# Mutating a nanobody against a glutaredoxin family protein

The target is a glutaredoxin family protein from Actinomycetota.

Target sequence: MPVTLMLLTRKECHLCEQARQAMQRVGHAVGVSWWERDVDTDAELSYEYGDRVPVVLLRGVEHSFWRVDEARLIADLGG

Starting nanobody, numbered sequentially rather than by an antibody scheme: QVQLQESGGGSVQAGGSLRLSCVASGSTSGITRMDWYRQAPGKQRELVAGIIGSRITFYGDFVKGRFTISRDNAKNTVYLQMDSLKPEDTAVYYCAAISARSVRDYSYYWGHGTQVTVSS

Here is the predicted structure of the unmutated complex.
């Protein structure tokens, strides 16, 4: 099952800390792993996403930005 | 419909390198993610690497920096550069793609696989 849950973040980002905690709760609740990518490791990622971090991508599709919608994300992961 | 064709597999000695390619054809505009998976006999298929768009990459823990996924923006092709190969890397490697219109409207596609054999 190619399920990919990705969080785009940057350092020293208060919303990003909250989003990591939310992703941990969702991952635990649904039993899925998630990945994190720091957008400042790539100039084009920083241009594209930097003002919107944290960004949640589900299966490569933007699910939310700034805040994790935990209930909707759990629902979309459970299908 | 999306069709995926892998190439670049083969036999090498431990410590060697291979470069796998996967060409996507058909209705490719909806592809949001392309991955490489592998499966050794008697084992579960496991994620090797994936790429979202052209730049957001991620890797299975066992890769430990030895493999690199990349995408040729012009050719609908994803690559897996495999360096420092070990006998444990022996498996059939499969290309996979996710075509998605939304988080709930998506399809998976798989290639037929390419054999990689690493001898000691």
């Amino acid at each position: 099952m190619p399920v990919t849950l990705m969080l785009l973040t940057r350092k020293e980002c208060h919303l990003c800390e909250q989003a990591r905690q939310a992703m941990q709760r969702v991952g635990h609740a649904v039993g899925v792993s998630w990945w994190e990518r720091d957008v400042d490791t790539d100039a084009e990622l920083s241009y594209e996403y930097g003002d919107r971090v944290p960004v949640v991508l589900l299966r490569g599709v933007e699910h939310s930005f700034w805040r994790v919608d935990e209930a909707r994300l759990i629902a979309d992961l459970g299908g | 419909q999306v069709q995926l064709q892998e190439s670049g597999g083969g036999s090498v000695q431990a410590g060697g390198s291979l470069r796998l390619s996967c060409v996507a054809s058909g209705s490719t505009s909806g592809i949001t993610r392309m991955d490489w998976y592998r499966q050794a006999p008697g084992k579960q298929r496991e994620l090797v690497a994936g790429i979202i768009g052209s730049r957001i990459t991620f890797y299975g823990d066992f890769v430990k920096g030895r493999f690199t996924i990349s995408r040729d923006n012009a050719k609908n092709t994803v690559y897996l550069q495999m360096d420092s190969l070990k006998p444990e890397d022996t498996a059939v490697y499969y290309c996979a793609a996710i075509s998605a219109r939304s988080v709930r409207d998506y399809s998976y596609y798989w290639g037929h696989g390419t054999q990689v054999t690493v001898s000691s």

Every structure here is computed, and every outcome comes from comparing predicted interfaces rather than from measurement.

Step 1. The mutations R33Y, F58Y and V103T together make the nanobody more likely to bind, by the model. In CDR1, Y33 keeps the arginine's hydrogen bond to target T4, adds one to its backbone and reaches target R59, which binder I98 lets go. In CDR2, Y58 still covers target T4, M6 and W35 and now hydrogen-bonds to T4. In CDR3, T103 sits against target L58, V61 and H63 as the similarly shaped valine did, while gaining a hydrogen bond to target D76. Each adds a polar contact, so none can take the credit alone. All three are carried forward in the current lead.

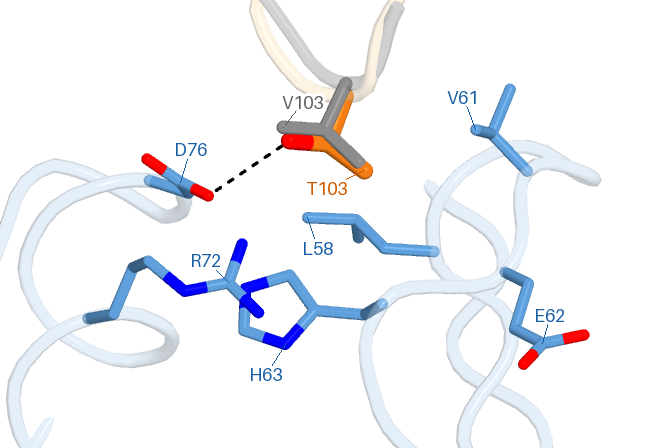
V103T among target L58, V61, H63 and D76, with the old side chain gray, the new one orange and target residues blue. These views use one predicted model apiece and draw its polar contacts as dashes; only those that persist from model to model count as bonds in the text.

Step 2. With R104H, Y106E and Y108D in CDR3, predicted binding becomes far less likely. H104 gives up the arginine's salt bridge to target D76 and only grazes that residue. E106 trades a hydrogen bond for a salt bridge with target R59, and D108 keeps target M1 but loses P2. The new ion pair apparently cannot make up for losing the old one and two aromatic rings.

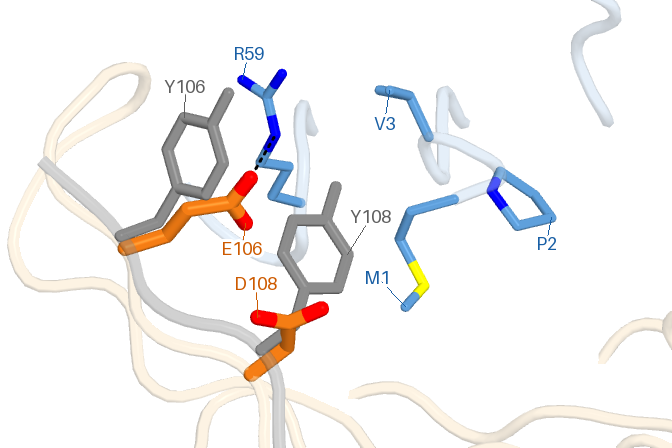
Y108D and Y106E beside target M1, P2 and R59.

Step 3. A100W, alone in CDR3, leaves the design far less likely to bind in the model. The alanine lies just at the edge of contact with target R59 and V61, and with tryptophan there the nanobody cannot be placed reliably. There may be no room for an indole, or it may disturb the loop.

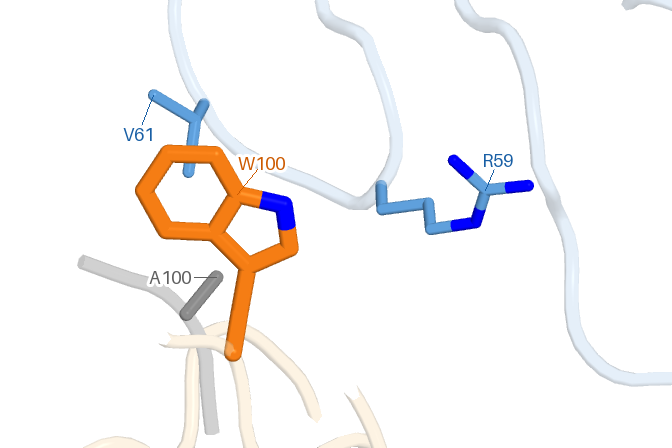
A100W near target R59 and V61.

Step 4. Y108L leaves the modelled likelihood of binding about where it was. This CDR3 tyrosine rests on target M1 and P2, whereas leucine touches only P2, and binder Y33 loses a hydrogen bond to target T4. The aromatic ring seems dispensable at the target's N-terminus, but the mutation is not kept.

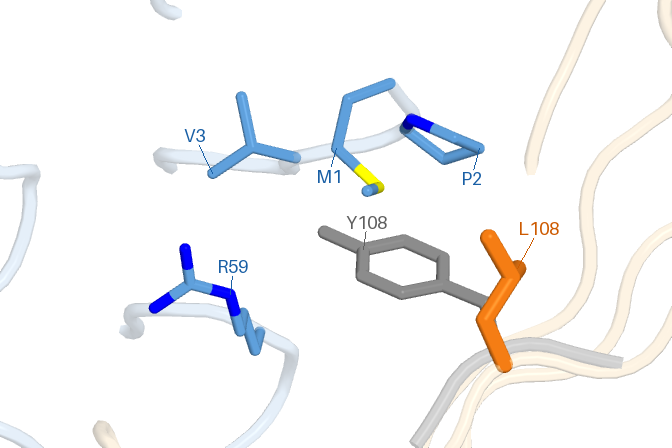
Y108L beside target M1, P2 and V3.

Step 5. Y58H and Y59M, neighbours in CDR2, make binding much less likely by the model. In the current lead, Y58 lies across target T4, M6 and W35, while Y59 only brushes W35. The variant has no dependable pose to inspect. A smaller, more polar histidine plausibly suits that largely hydrophobic patch poorly, though the methionine could also be responsible.

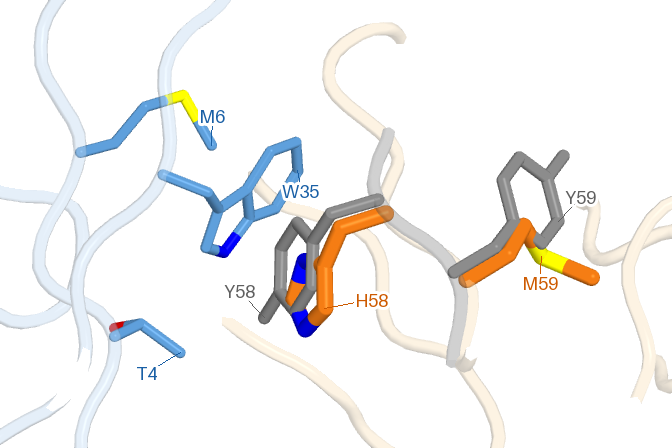
Y58H and Y59M with target T4, M6 and W35.

Step 6. Combining T32A, D35I and I56R sharply lowers the predicted chance of binding. Beforehand, binder T32 hydrogen-bonds to the backbone of target R59, binder D35 hardly reaches the target, and binder I56 nestles against target M6, L8 and L45. Afterwards no convincing complex emerges. Putting a charge among those three hydrophobic residues is a likely cost, but it cannot be separated from the two CDR1 changes.

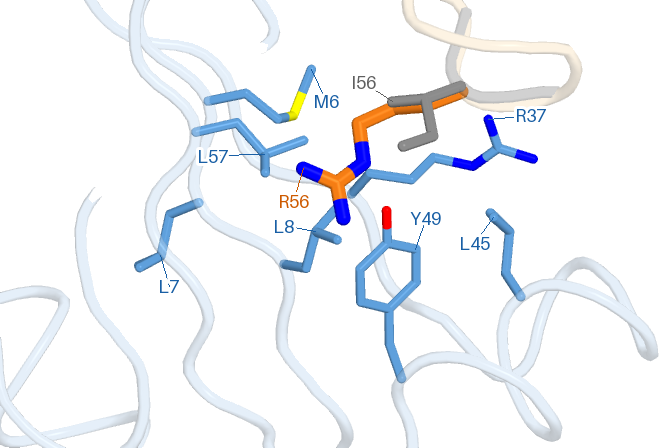
I56R, with the variant laid onto the earlier design's pose, near target M6, L8, L45 and Y49.

Step 7. Y33E on its own makes the nanobody far more likely to bind, according to the model. Glutamate keeps the packing and a hydrogen bond at target T4, but loses the tyrosine's bond to the T4 backbone and its contact with target R59. That arginine now touches binder I98 and hydrogen-bonds to binder Y108, while binder Y58 and T103 each lose a hydrogen bond. These exchanges do not explain so large a gain. A negative charge may suit the neighbourhood of target R59, although no salt bridge appears. This variant becomes the current lead.

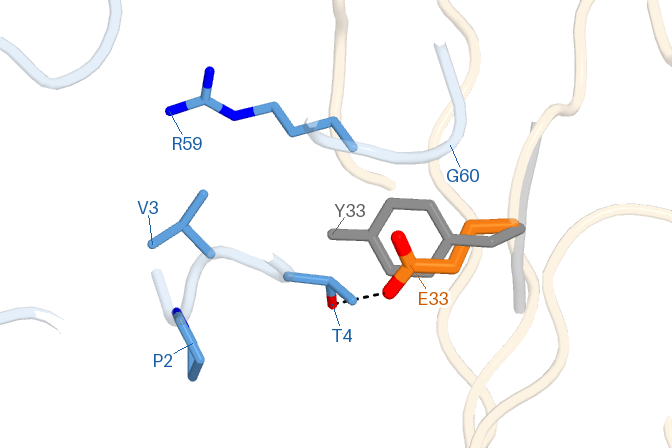
Y33E with target T4, R59 and G60.

Step 8. After T32I and R104Y, the model finds binding far less likely. Isoleucine lacks the hydroxyl that T32 can offer to the backbone of target R59, and tyrosine cannot reproduce the salt bridge from R104 to target D76. The variant finds no settled position on the target, perhaps because polar anchors in CDR1 and CDR3 go at once.

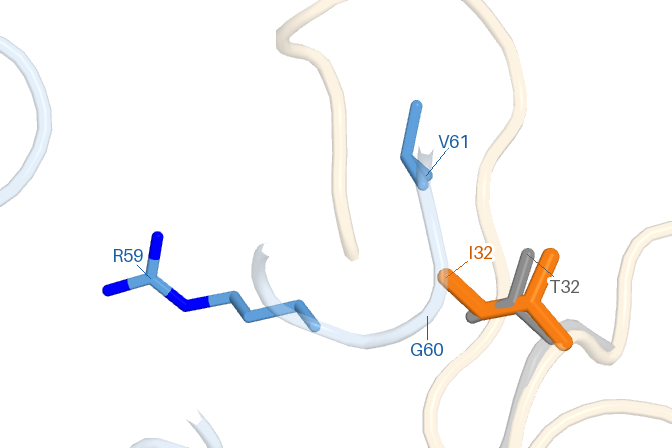
T32I, with the variant laid onto the earlier design's pose, beside target R59, G60 and V61.

Step 9. Y58F and I98V raise the predicted likelihood of binding. The restored phenylalanine covers target T4, M6 and W35 just as tyrosine does. Since the tyrosine has already lost its hydrogen bond in step 7, its hydroxyl may have nothing left to offer. In CDR3, the shorter V98 touches target M1 instead of R59. Either mutation could supply the gain, and both pass into the current lead.

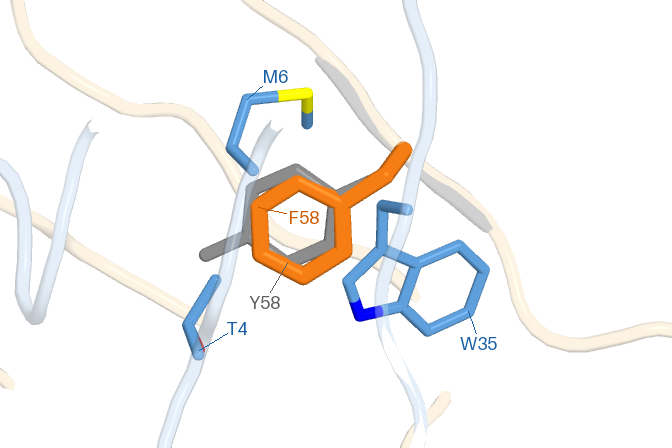
Y58F against target T4, M6 and W35.

Step 10. With Y108H, the design is modelled as about equally likely to bind. Histidine stays against target M1 and replaces the hydrogen bond to target R59 with one to the backbone of target P2. Taken with the leucine in step 4, this suggests a fairly tolerant position. The current lead keeps its tyrosine.

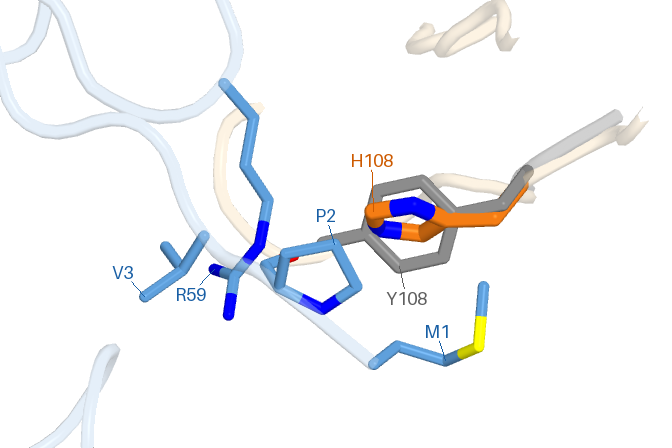
Y108H near target M1, P2 and R59.

Step 11. T32Y, S102V and R104N give a design that is predicted to be much less likely to bind. The pose shifts, with Y32 hydrogen-bonding to target T4 rather than the R59 backbone, and binder E33 moving off T4 onto target P2 and V3. N104 leaves target D76 for V30 and V32, so the salt bridge is gone. Binder position 102, marginal as serine, makes no consistent contact as valine. As in step 8, replacing both T32 and R104 seems to unsettle how the nanobody sits.

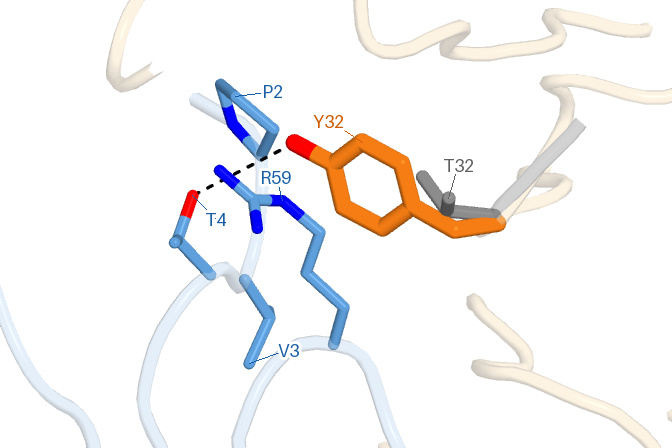
T32Y, with the old binder laid onto the new pose, near target P2, V3, T4 and R59.

Step 12. The single mutation T32N makes modelled binding less likely. Asparagine retains the threonine's hydrogen bond to the backbone of target R59 and its packing on G60, and even adds a bond to the G60 backbone. The contacts therefore do not account for the decline. The compact, branched threonine may simply fit this target loop with less strain.

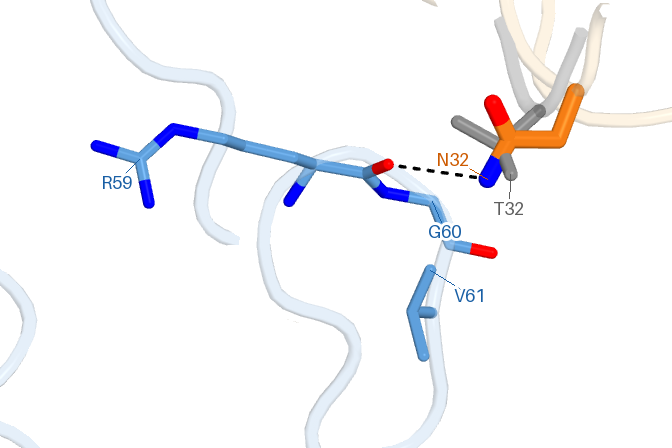
T32N beside target R59, G60 and V61.

Step 13. Under F58L, Y106H and Y108I, the computed chance of binding falls steeply. Yet L58 still touches target T4, M6 and W35, and H106 still lies against target R59 and hydrogen-bonds to it. I108 moves from target M1 to P2 and loses its bond to R59. Given the earlier tolerance at binder position 108, the smaller side chains at 58 and 106 are the likelier causes, perhaps reaching the same partners while covering them less well.

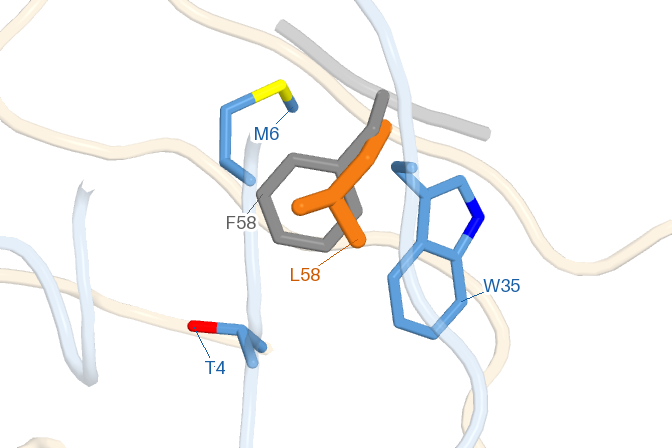
F58L against target T4, M6 and W35.

Step 14. T32N, R55Y and T103Y together are far less likely to yield binding, by the model. In CDR2, Y55 still leans on target E44 and L45 but loses the arginine's salt bridges to D42 and E44, and binder I56 slips off target M6 and L8. The bulkier Y103 loses target L58 and hydrogen-bonds to R72 instead of D76. N32 again bonds to the backbone of target R59 and G60. Because T32N alone costs less, one or both tyrosines probably add to the damage.

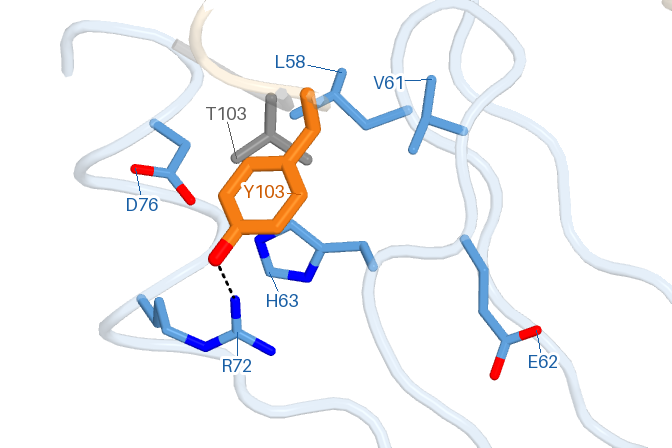
T103Y among target L58, H63, R72 and D76.

Step 15. Pairing R55Y with I56E makes predicted binding far less likely. Y55 keeps the backbone hydrogen bond to target R37 but forfeits both salt bridges. Of the isoleucine's partners, target M6, L8, L45 and Y49, E56 retains only L45. CDR2 thus loses a positive charge and gains a negative one near the acidic target D42 and E44, which plausibly compounds the lost hydrophobic packing.

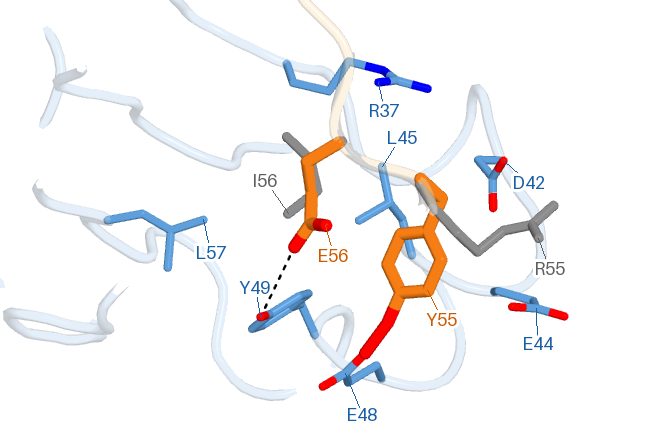
R55Y and I56E with target R37, D42, E44, L45 and Y49.

Step 16. R55N, I56M and Y106V greatly reduce the likelihood of binding in the model. N55 offers target D42 a neutral hydrogen bond in place of the arginine's salt bridges. M56 keeps target M6 and L8 but exchanges L45 and Y49 for L57, while binder I52 loses target M6 and L57. V106 touches target R59 without the tyrosine's hydrogen bond. Any of these losses could contribute.

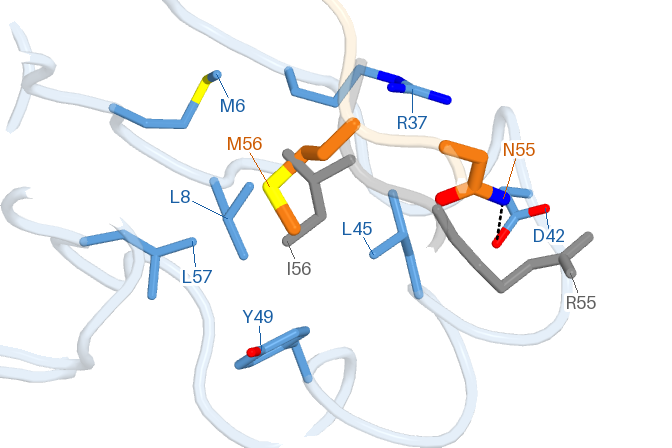
I56M and R55N near target M6, L8, D42, L45 and L57.

Step 17. I56T by itself leaves the nanobody far less likely to bind, as modelled. Threonine reaches only target M6, letting go of L8, L45 and Y49. It is branched like isoleucine but shorter and polar, so this is the clearest sign that the patch needs hydrophobic bulk. The current lead stands.

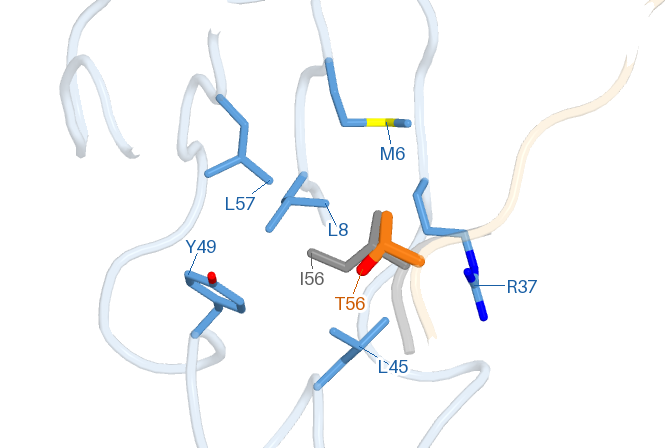
I56T among target M6, L8, L45 and Y49.

The best design overall is the one from step 9, which differs from the start by R33E, I98V and V103T and is predicted to be far more likely to bind.

Final sequence: QVQLQESGGGSVQAGGSLRLSCVASGSTSGITEMDWYRQAPGKQRELVAGIIGSRITFYGDFVKGRFTISRDNAKNTVYLQMDSLKPEDTAVYYCAAVSARSTRDYSYYWGHGTQVTVSS

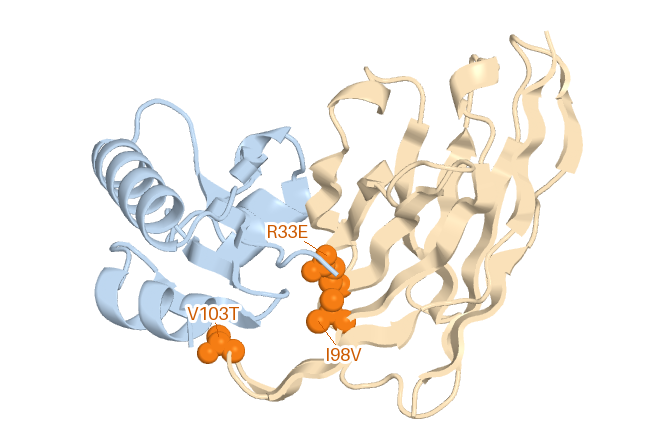
The whole final complex, with the target pale blue, the binder pale orange and the side chains that differ from the start as orange spheres.

Against this target, the predictions favor a CDR2 that covers the hydrophobic surface and pairs with the acidic residues beside it. Binder I56 fills the patch of target M6, L8, L45 and Y49, binder I52 lies on target M6, L57 and G60, and an aromatic ring at binder position 58 spans target T4, M6 and W35. Binder R55 supplies the positive charge for target D42 and E44.

In CDR1, they favor a small threonine at 32 against the backbone of target R59 and glutamate at 33 beside target T4, the only gain traced to a single mutation. In CDR3, the favored design has T103 and R104 engaging target D76, and Y106 lying on target R59. The case for binder positions 55, 58, 103, 104 and 106 rests on combined mutations, so it is less certain. Binder position 108 accepts tyrosine, leucine or histidine about equally.

The predictions argue against a short or charged residue at binder position 56, tryptophan at 100, replacing T32, giving up the arginines at 55 and 104, or putting smaller side chains in place of F58 and Y106.